# A minibinder against a Streptomyces SLOG family protein

A histidine flanked by leucines on a helix marks the site studied here, on a SLOG family protein from Streptomyces. A second helix alongside contributes a tryptophan and another histidine. The binder was a helical miniprotein of 89 residues.

Target sequence: MSDIRRVLVTGSRTWNDEQQIAGALLETLHNSLADGADGILVVHGARPHGPDAQAAEWCAAHDIAAEAHPADRETHGNDADYIRDRHMVAAGADVCLVFVAPCTSGKCRRPKPHNSHDANACAALAADAGIPVRRWTT

Starting binder sequence: SILLYLARIAAADESKLSPAERRLLEAARRIAEANRGRPENFVVTDEQRAELKRLANEAFRSEGMPTFPDEPTERALLLFVYFILRRAQ

Predicted structure:
Amino acid sequence: MSDIRRVLVTGSRTWNDEQQIAGALLETLHNSLADGADGILVVHGARPHGPDAQAAEWCAAHDIAAEAHPADRETHGNDADYIRDRHMVAAGADVCLVFVAPCTSGKCRRPKPHNSHDANACAALAADAGIPVRRWTT
Amino acid sequence: SILLYLARIAAADESKLSPAERRLLEAARRIAEANRGRPENFVVTDEQRAELKRLANEAFRSEGMPTFPDEPTERALLLFVYFILRRAQ
Repeated sequence: MSDIRRVLVTGSRTWNDEQQIAGALLETLHNSLADGADGILVVHGARPHGPDAQAAEWCAAHDIAAEAHPADRETHGNDADYIRDRHMVAAGADVCLVFVAPCTSGKCRRPKPHNSHDANACAALAADAGIPVRRWTT
Repeated sequence: SILLYLARIAAADESKLSPAERRLLEAARRIAEANRGRPENFVVTDEQRAELKRLANEAFRSEGMPTFPDEPTERALLLFVYFILRRAQ
């Protein structure tokens, strides 16, 4: 039987450091193999920007399996991201990698609080489910 | 995939690596050491890239897998060096 470790990727939609994403994923692949696994499967929320997009591109470039979980906004409206994140965590993961970027004022909406809570929402669900979480910042 | 293969040789017991695989890993380690302390701005010279490509081809040939040179292969090798550099920090 193959032993494929599930790697949940999440974080700030404004994350743009592709090298850190690539490095973190390769480190996770290496550590999984060193622990006796046969490989990894990258689980992500299918957002068009940020860690989801960067992880998906990395997987495609290196022939690593990926599992995409798009939010269903037609069905769930404003709850779609939360419901999608709960489904991803319920599907299970061996580790969660969260990539958190600060909000820059030039790119934020005027009513200011950072979206740092939103960037960590999936990671918080993962932690509550007992999934180890590793955090990356710029 | 090339990156999976590279990750496997990095994770393996060195006693189980072929001579070609050992040379590749050692070259990657030398390049990473030359960049100690500057992972965000690491430099791989044209000569070092050529050496990595040559050594990778030797390792691939012993496994019956000649896929070099192409851009995805070079990208995987450079990421491999970066990974080794970051672990050494």

The complexes were modeled, and every binding outcome was predicted from those models rather than measured. Each variant carried substitutions in the binder and was compared with the running best, initially the starting design.

## 1. Leu4Thr, Glu40Asn and Leu85Val

The predicted effect of Leu4Thr, Glu40Asn and Leu85Val was positive, and this variant became the running best. In the binder's first helix, Leu4 had lain against target Leu29 and Leu33; the shorter threonine reached only Leu33. Neither Asn40, in a loop, nor Val85, in the fourth helix, engaged the target consistently, and the backbone of binder Ala10 lost its hydrogen bond to target His30. These contacts did not explain the gain.

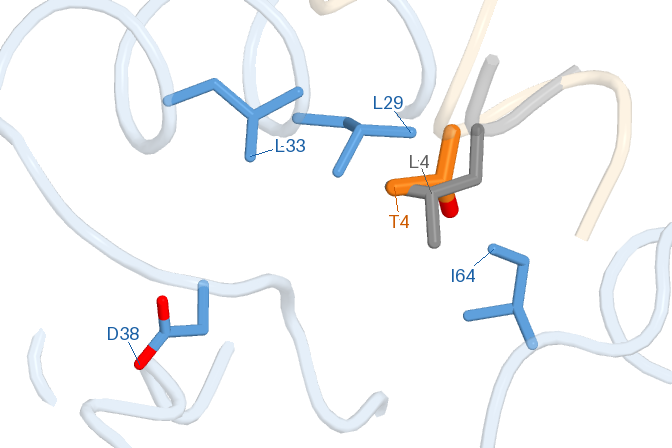
Leu4Thr near target Leu29 and Leu33, with the old side chain gray, the new one orange and target residues blue. In every panel, a dashed line is a polar contact in that particular model; some don't hold up in repeat predictions, and the text doesn't count them.

## 2. Ala7Met, Tyr82Glu and Phe83Tyr

Ala7Met, Tyr82Glu and Phe83Tyr were together favored by the calculation and carried forward. Alanine at position 7 had touched target Leu29 and His30, and the flexible, nonpolar methionine extended to Leu26 as well. Tyr83 preserved phenylalanine's packing against target Leu26, Glu27 and His30 while adding a hydrogen bond to His30. Glu82 gave up tyrosine's contacts with target Gln19 and Gly23. Fuller coverage around the histidine plausibly helped, though no substitution could be credited alone.

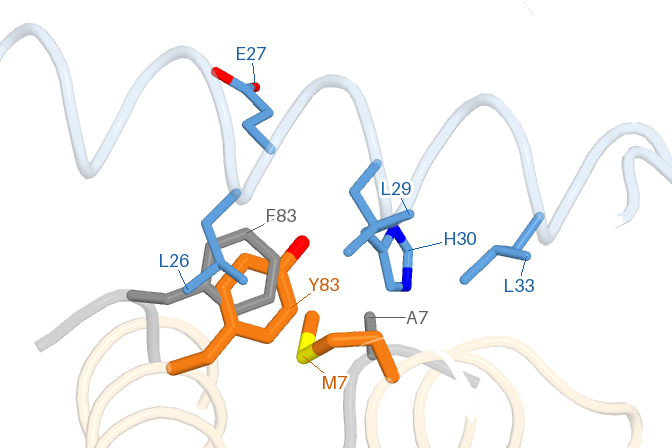
Phe83Tyr and Ala7Met beside target Leu26, Glu27, Leu29 and His30.

## 3. Arg8Lys, Ala11Asn and Arg87His

Arg8Lys, Ala11Asn and Arg87His were predicted to be strongly deleterious and were discarded. Lysine retained the charge and the contact with target Leu33, but lacked arginine's hydrogen bond to the backbone of target Asp38. Asn11 hydrogen-bonded to target His30 at the expense of alanine's packing on His30, Leu33 and Ala34, probably a poor exchange on a largely nonpolar patch. Position 87 had no persistent contact in either form.

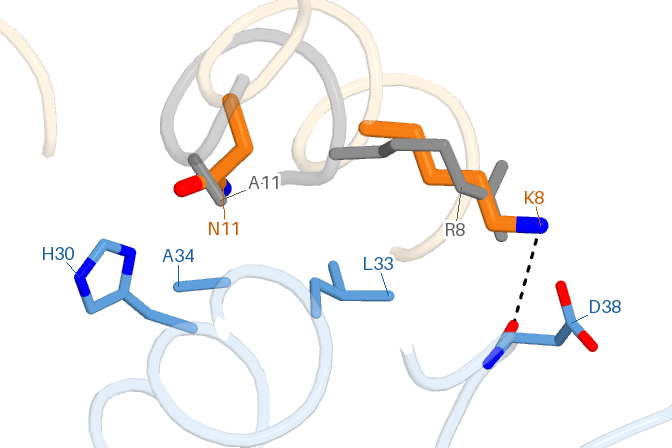
Ala11Asn and Arg8Lys with target His30, Leu33, Ala34 and Asp38.

## 4. Thr4Leu, Met7Trp and Leu79Trp

The combination of Thr4Leu, Met7Trp and Leu79Trp was computed to be highly unfavorable and was dropped. No reliable binding arrangement emerged. Leucine had already been accommodated at position 4 in the starting design, so suspicion fell on the tryptophans. Their large, rigid rings may not have fitted where Met7 had met target Leu26, Leu29 and His30, or where Leu79 had met target His62.

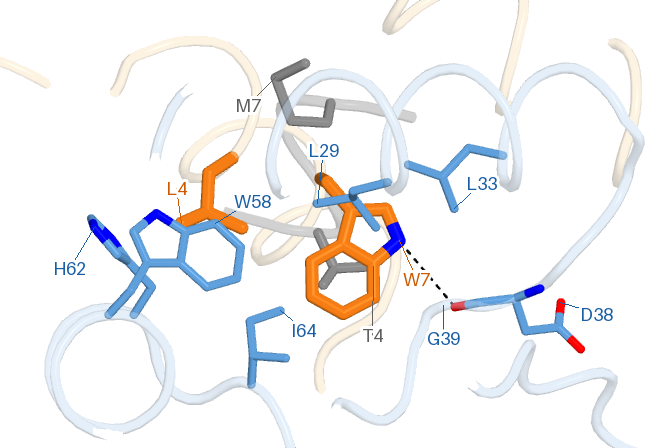
Met7Trp and Thr4Leu near target Leu29, Leu33, Trp58 and His62.

## 5. Met7Gln and Ala11Pro

With Met7Gln and Ala11Pro, the predicted effect was sharply negative, and the running best stood. Glutamine still reached target Leu26 and Leu29, but set a polar amide against them and lost His30. Proline kept only target His30, leaving Leu33 and Ala34; lacking a backbone NH, it may also have disturbed the first helix. Binder Ser1 lost its hydrogen bond to the backbone of target His62.

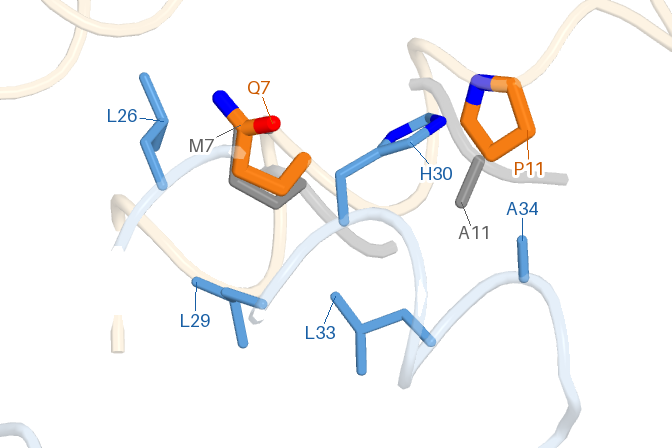
Met7Gln and Ala11Pro facing target Leu26, Leu29, His30, Leu33 and Ala34.

## 6. Ser1Pro, Thr4Asn and Ala11Glu

The calculation heavily disfavored Ser1Pro, Thr4Asn and Ala11Glu, and none was kept. The binder could not be placed with confidence, leaving only the former contacts as clues. Proline removed the hydroxyl from a residue that had hydrogen-bonded to target His62, while asparagine and glutamate brought polarity and charge to positions that had rested on target Leu33.

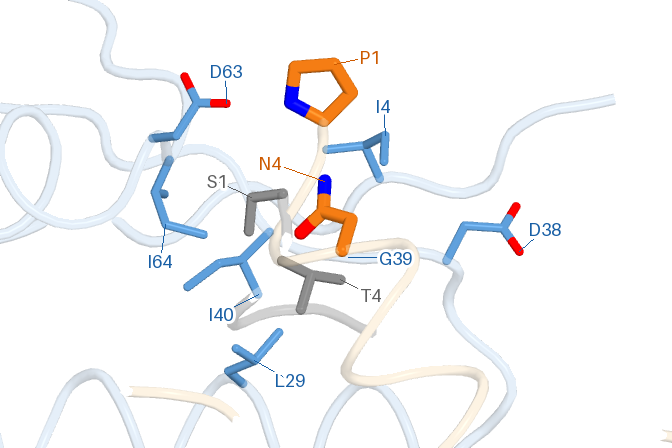
Thr4Asn and Ser1Pro near target Leu29, Asp38, Asp63 and Ile64.

## 7. Ser1Thr, Ala10Leu and Leu79Ile

Ser1Thr, Ala10Leu and Leu79Ile were predicted to be neutral, leaving the running best in place. Thr1 stayed against target Asp63 without serine's hydrogen bond to His62. Leu10 packed on target His30, which alanine had only grazed, and Ile79 contacted target His62 as leucine had. Binder Leu3 and Thr4 lost some packing, so gains and losses may have canceled.

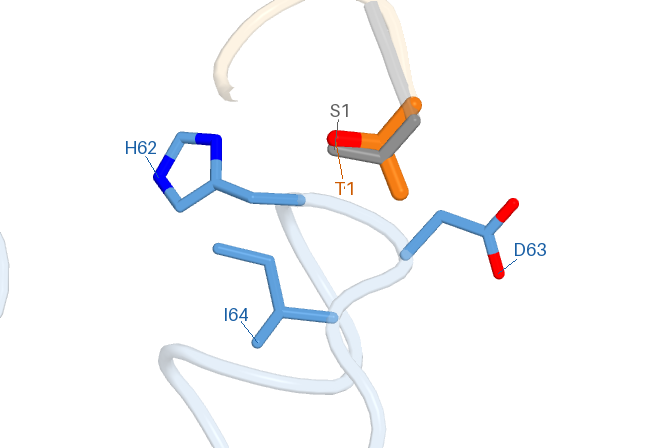
Ser1Thr beside target His62, Asp63 and Ile64.

## 8. Phe60Met and Leu79Gly

Phe60Met and Leu79Gly were predicted to be beneficial, and the variant became the running best. Position 60, in the third helix, made no lasting target contact before or after. Gly79 surrendered leucine's contact with target His62 and only brushed Leu26. Elsewhere, binder Asn40 gained packing and a backbone hydrogen bond with target Gln19, and binder Arg75 bonded to the backbone of target Ala61. Removing bulk may have let the fourth helix settle differently, although an indirect contribution from Met60 remained possible.

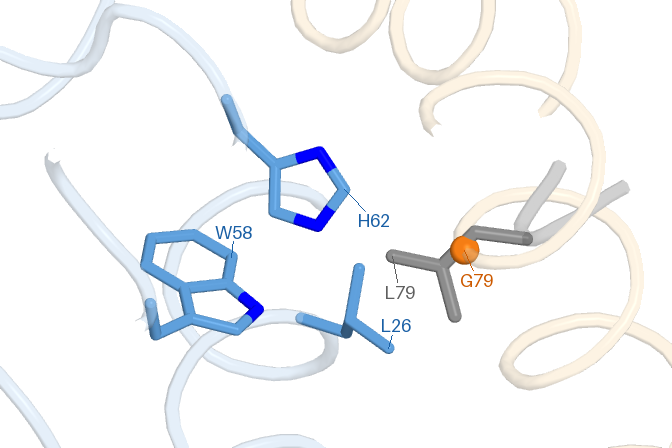
Leu79Gly opposite target Leu26, Trp58 and His62.

## 9. Ala11Arg, Asn41Gly and Tyr83Asn

A large negative effect was predicted for Ala11Arg, Asn41Gly and Tyr83Asn, which were set aside. Arg11 retained target Ala34 but lost Leu33. Asn83 scarcely reached target Leu26 and His30, forfeiting tyrosine's packing and hydrogen bond. Loop position 41 remained out of steady contact, but neighboring Asn40 let go of target Gln19. Loss of the aromatic ring and crowding at position 11 were both plausible causes.

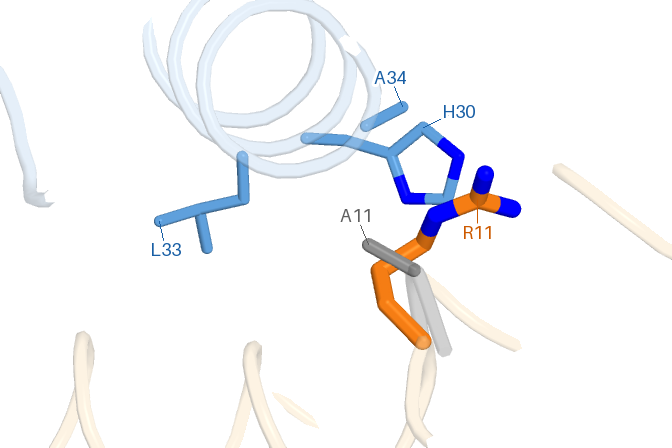
Ala11Arg near target His30, Leu33 and Ala34.

## 10. Arg8Asn, Glu82Arg and Arg86Glu

Arg8Asn, Glu82Arg and Arg86Glu were computed to be very unfavorable and were not adopted. The short Asn8 touched target Leu33 but did not bond to Asp38. Arg82 traded glutamate's packing on target Leu26 for hydrogen bonding to Gln19. Glu86 lost arginine's bond to the Gln19 backbone and most of its contact with target Gly23. Arginine can donate hydrogen bonds to backbone carbonyls whereas charged glutamate cannot, and the new arginine apparently failed to compensate for those removed.

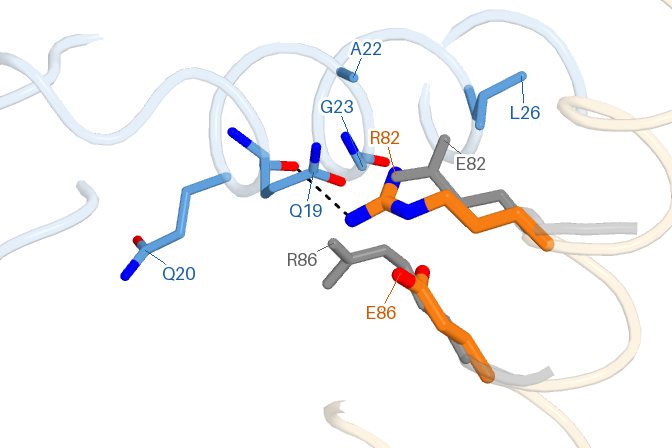
Glu82Arg and Arg86Glu along target Gln19, Ala22, Gly23 and Leu26.

## 11. Glu14Pro, Ile84Leu and Arg87Ala

For Glu14Pro, Ile84Leu and Arg87Ala the predicted effect was negligible, and the running best was retained. Loop position 14 and helical position 84 had no stable target contacts in either form. Alanine removed only the glancing contact of Arg87 with target His30, consistent with all three positions being peripheral.

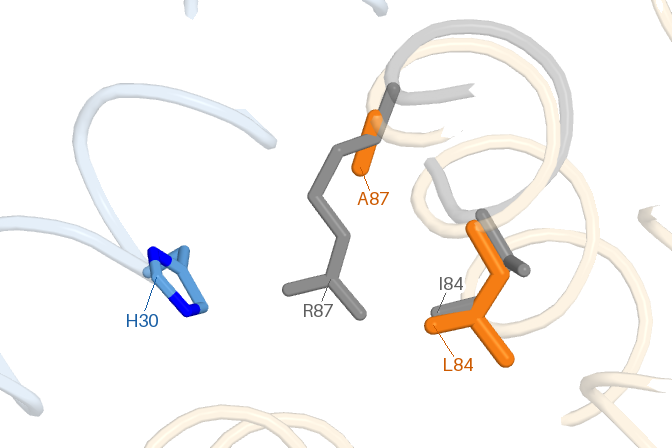
Arg87Ala and Ile84Leu with target His30.

## 12. Met7Phe and Tyr83Gln

Met7Phe with Tyr83Gln was strongly disfavored by the calculation and went no further. Phe7 contacted the same target residues as methionine. Gln83, however, kept only packing on target His30, losing the hydrogen bond along with Leu26 and Glu27. Binder Asn40 and Arg86 also lost their bonds to target Gln19. As in variant 9, the missing ring at position 83 was a likely cause, though the stiffer Phe7 may have contributed.

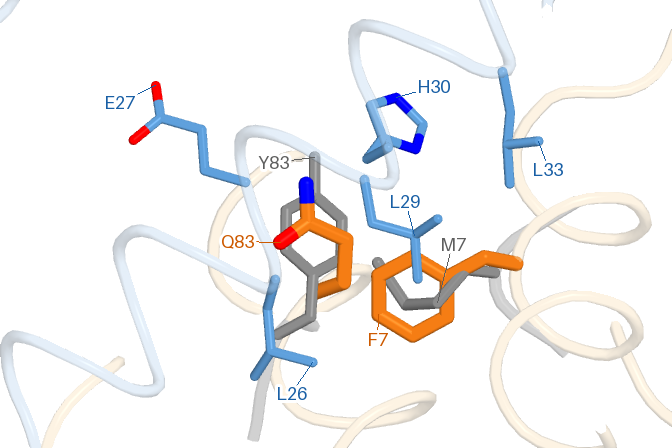
Met7Phe and Tyr83Gln around target Leu26, Glu27, Leu29 and His30.

## 13. Arg8Gln, Asn40Leu and Glu82Ile

Arg8Gln, Asn40Leu and Glu82Ile were predicted to be markedly deleterious, so the running best was unchanged. Gln8 lay on target Leu33 without bonding to the Asp38 backbone, repeating the pattern of lysine and asparagine. Leu40 lost target Gln19, Ile82 lost target Leu26, and binder Arg86 no longer bonded to Gln19. Weaker anchoring at both ends of the site could account for the decline.

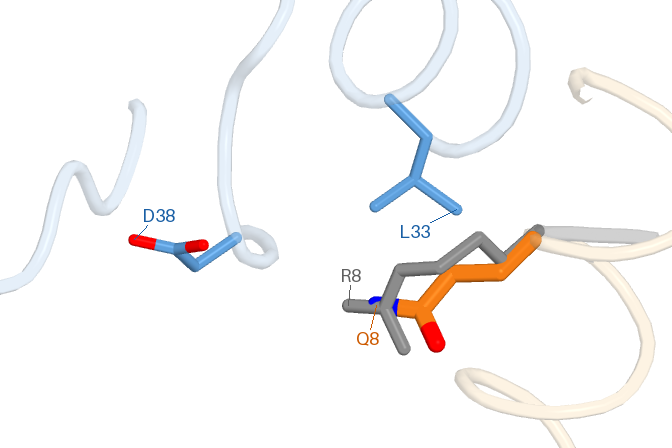
Arg8Gln beside target Leu33 and Asp38.

## 14. Asn40Thr and Glu82Met

The calculation showed no clear preference for Asn40Thr and Glu82Met, and they were not carried forward. Thr40 made only marginal contact with target Gln19, and binder Arg86 lost its bond there. Met82 spread over target Gln19, Ala22 and Leu26, where glutamate had reached only Leu26. This broader packing may have offset the lost hydrogen bonds.

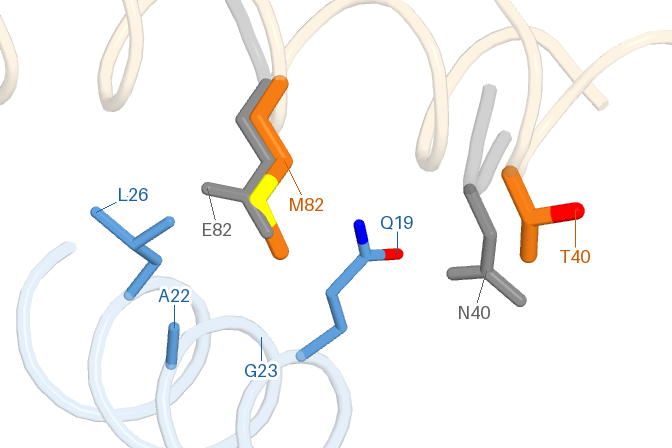
Glu82Met and Asn40Thr near target Gln19, Ala22, Gly23 and Leu26.

## 15. Glu82Tyr and Tyr83Phe

Glu82Tyr and Tyr83Phe, both returns to starting residues, were computed to be neutral and did not displace the running best. Tyr82 packed on target Gln19 and Leu26 and bonded to the Gln19 backbone, as binder Arg86 ceased to do. Phe83 kept tyrosine's packing without the hydrogen bond to target His30. The ring therefore seemed more important than its hydroxyl, unless Tyr82 masked the loss.

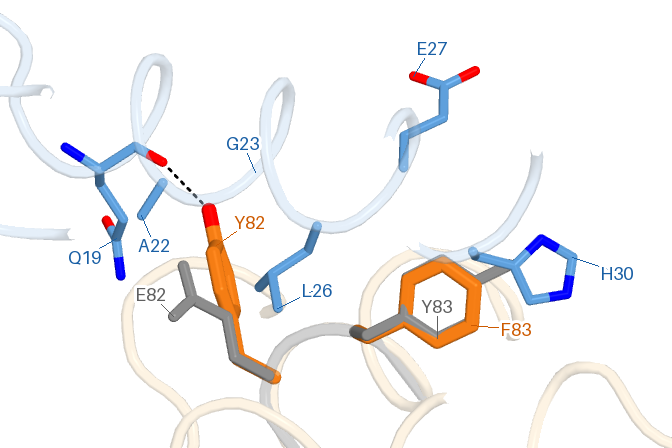
Tyr83Phe and Glu82Tyr along target Gln19, Leu26, Glu27 and His30.

## 16. Leu3Lys, Ala10Ile and Tyr83Phe

The predicted effect of Leu3Lys, Ala10Ile and Tyr83Phe was severely negative, and the variant was rejected. The model gave no dependable placement of the binder. Leu3 had nestled among target Leu26, Leu29, Trp58 and His62, where burying a charge would be costly. Since Phe83 and a leucine at position 10 had appeared in neutral variants, lysine was the leading suspect, though the branched Ile10 was not cleared.

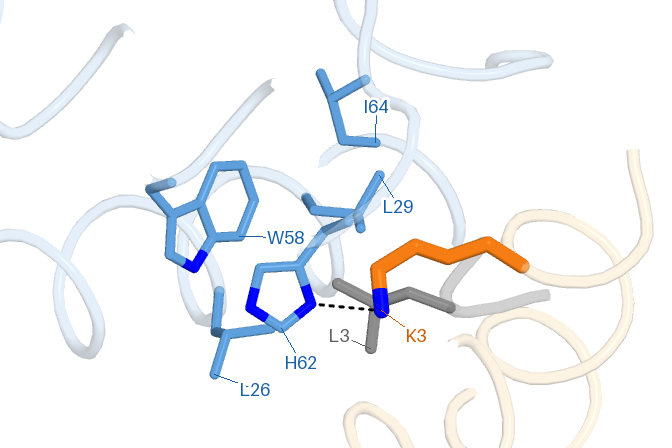
Leu3Lys among target Leu26, Leu29, Trp58 and His62.

## What the target wants from a binder

Variant 8 was the overall best, predicted with a confident interface and as a large improvement on the start. It carried Leu4Thr, Ala7Met, Glu40Asn, Phe60Met, Leu79Gly, Tyr82Glu, Phe83Tyr and Leu85Val.

Final binder sequence: SILTYLMRIAAADESKLSPAERRLLEAARRIAEANRGRPNNFVVTDEQRAELKRLANEAMRSEGMPTFPDEPTERALLGFVEYIVRRAQ

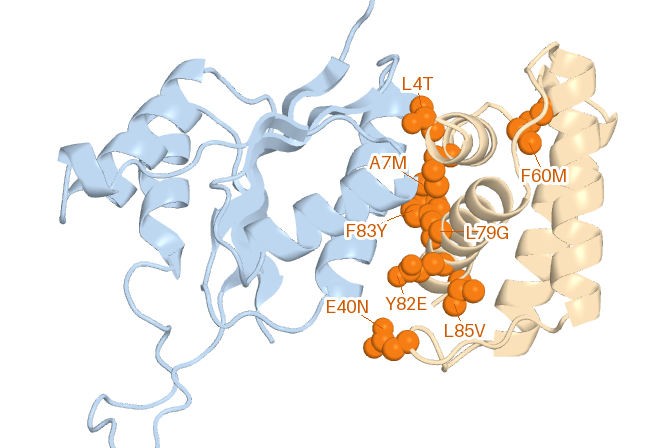
The whole final complex, with the target pale blue, the binder pale orange and side chains that differ from the start as orange spheres.

Because substitutions came in groups, the preferences at individual positions were inferred. The predictions favored a mostly nonpolar face on the binder's first helix: leucine at position 3 against target Leu26, Leu29 and Trp58, flexible methionine at 7 across the leucines and His30, and compact threonine at 4 and alanine at 11 against target Leu33. On the fourth helix, they favored tyrosine or phenylalanine at 83, covering target Leu26, Glu27 and His30, and glycine at 79.

At the rim, the calculations favored arginine at position 8, reaching the backbone of target Asp38. Contact with target Gln19 persisted in the best design through binder Asn40 and Arg86, but methionine or tyrosine at 82 appeared able to stand in for some of it. The predictions argued against charge at position 3, bulky rings or a polar amide at 7, tryptophan at 79, amide side chains at 83, and every tested replacement of Arg8 or Ala11.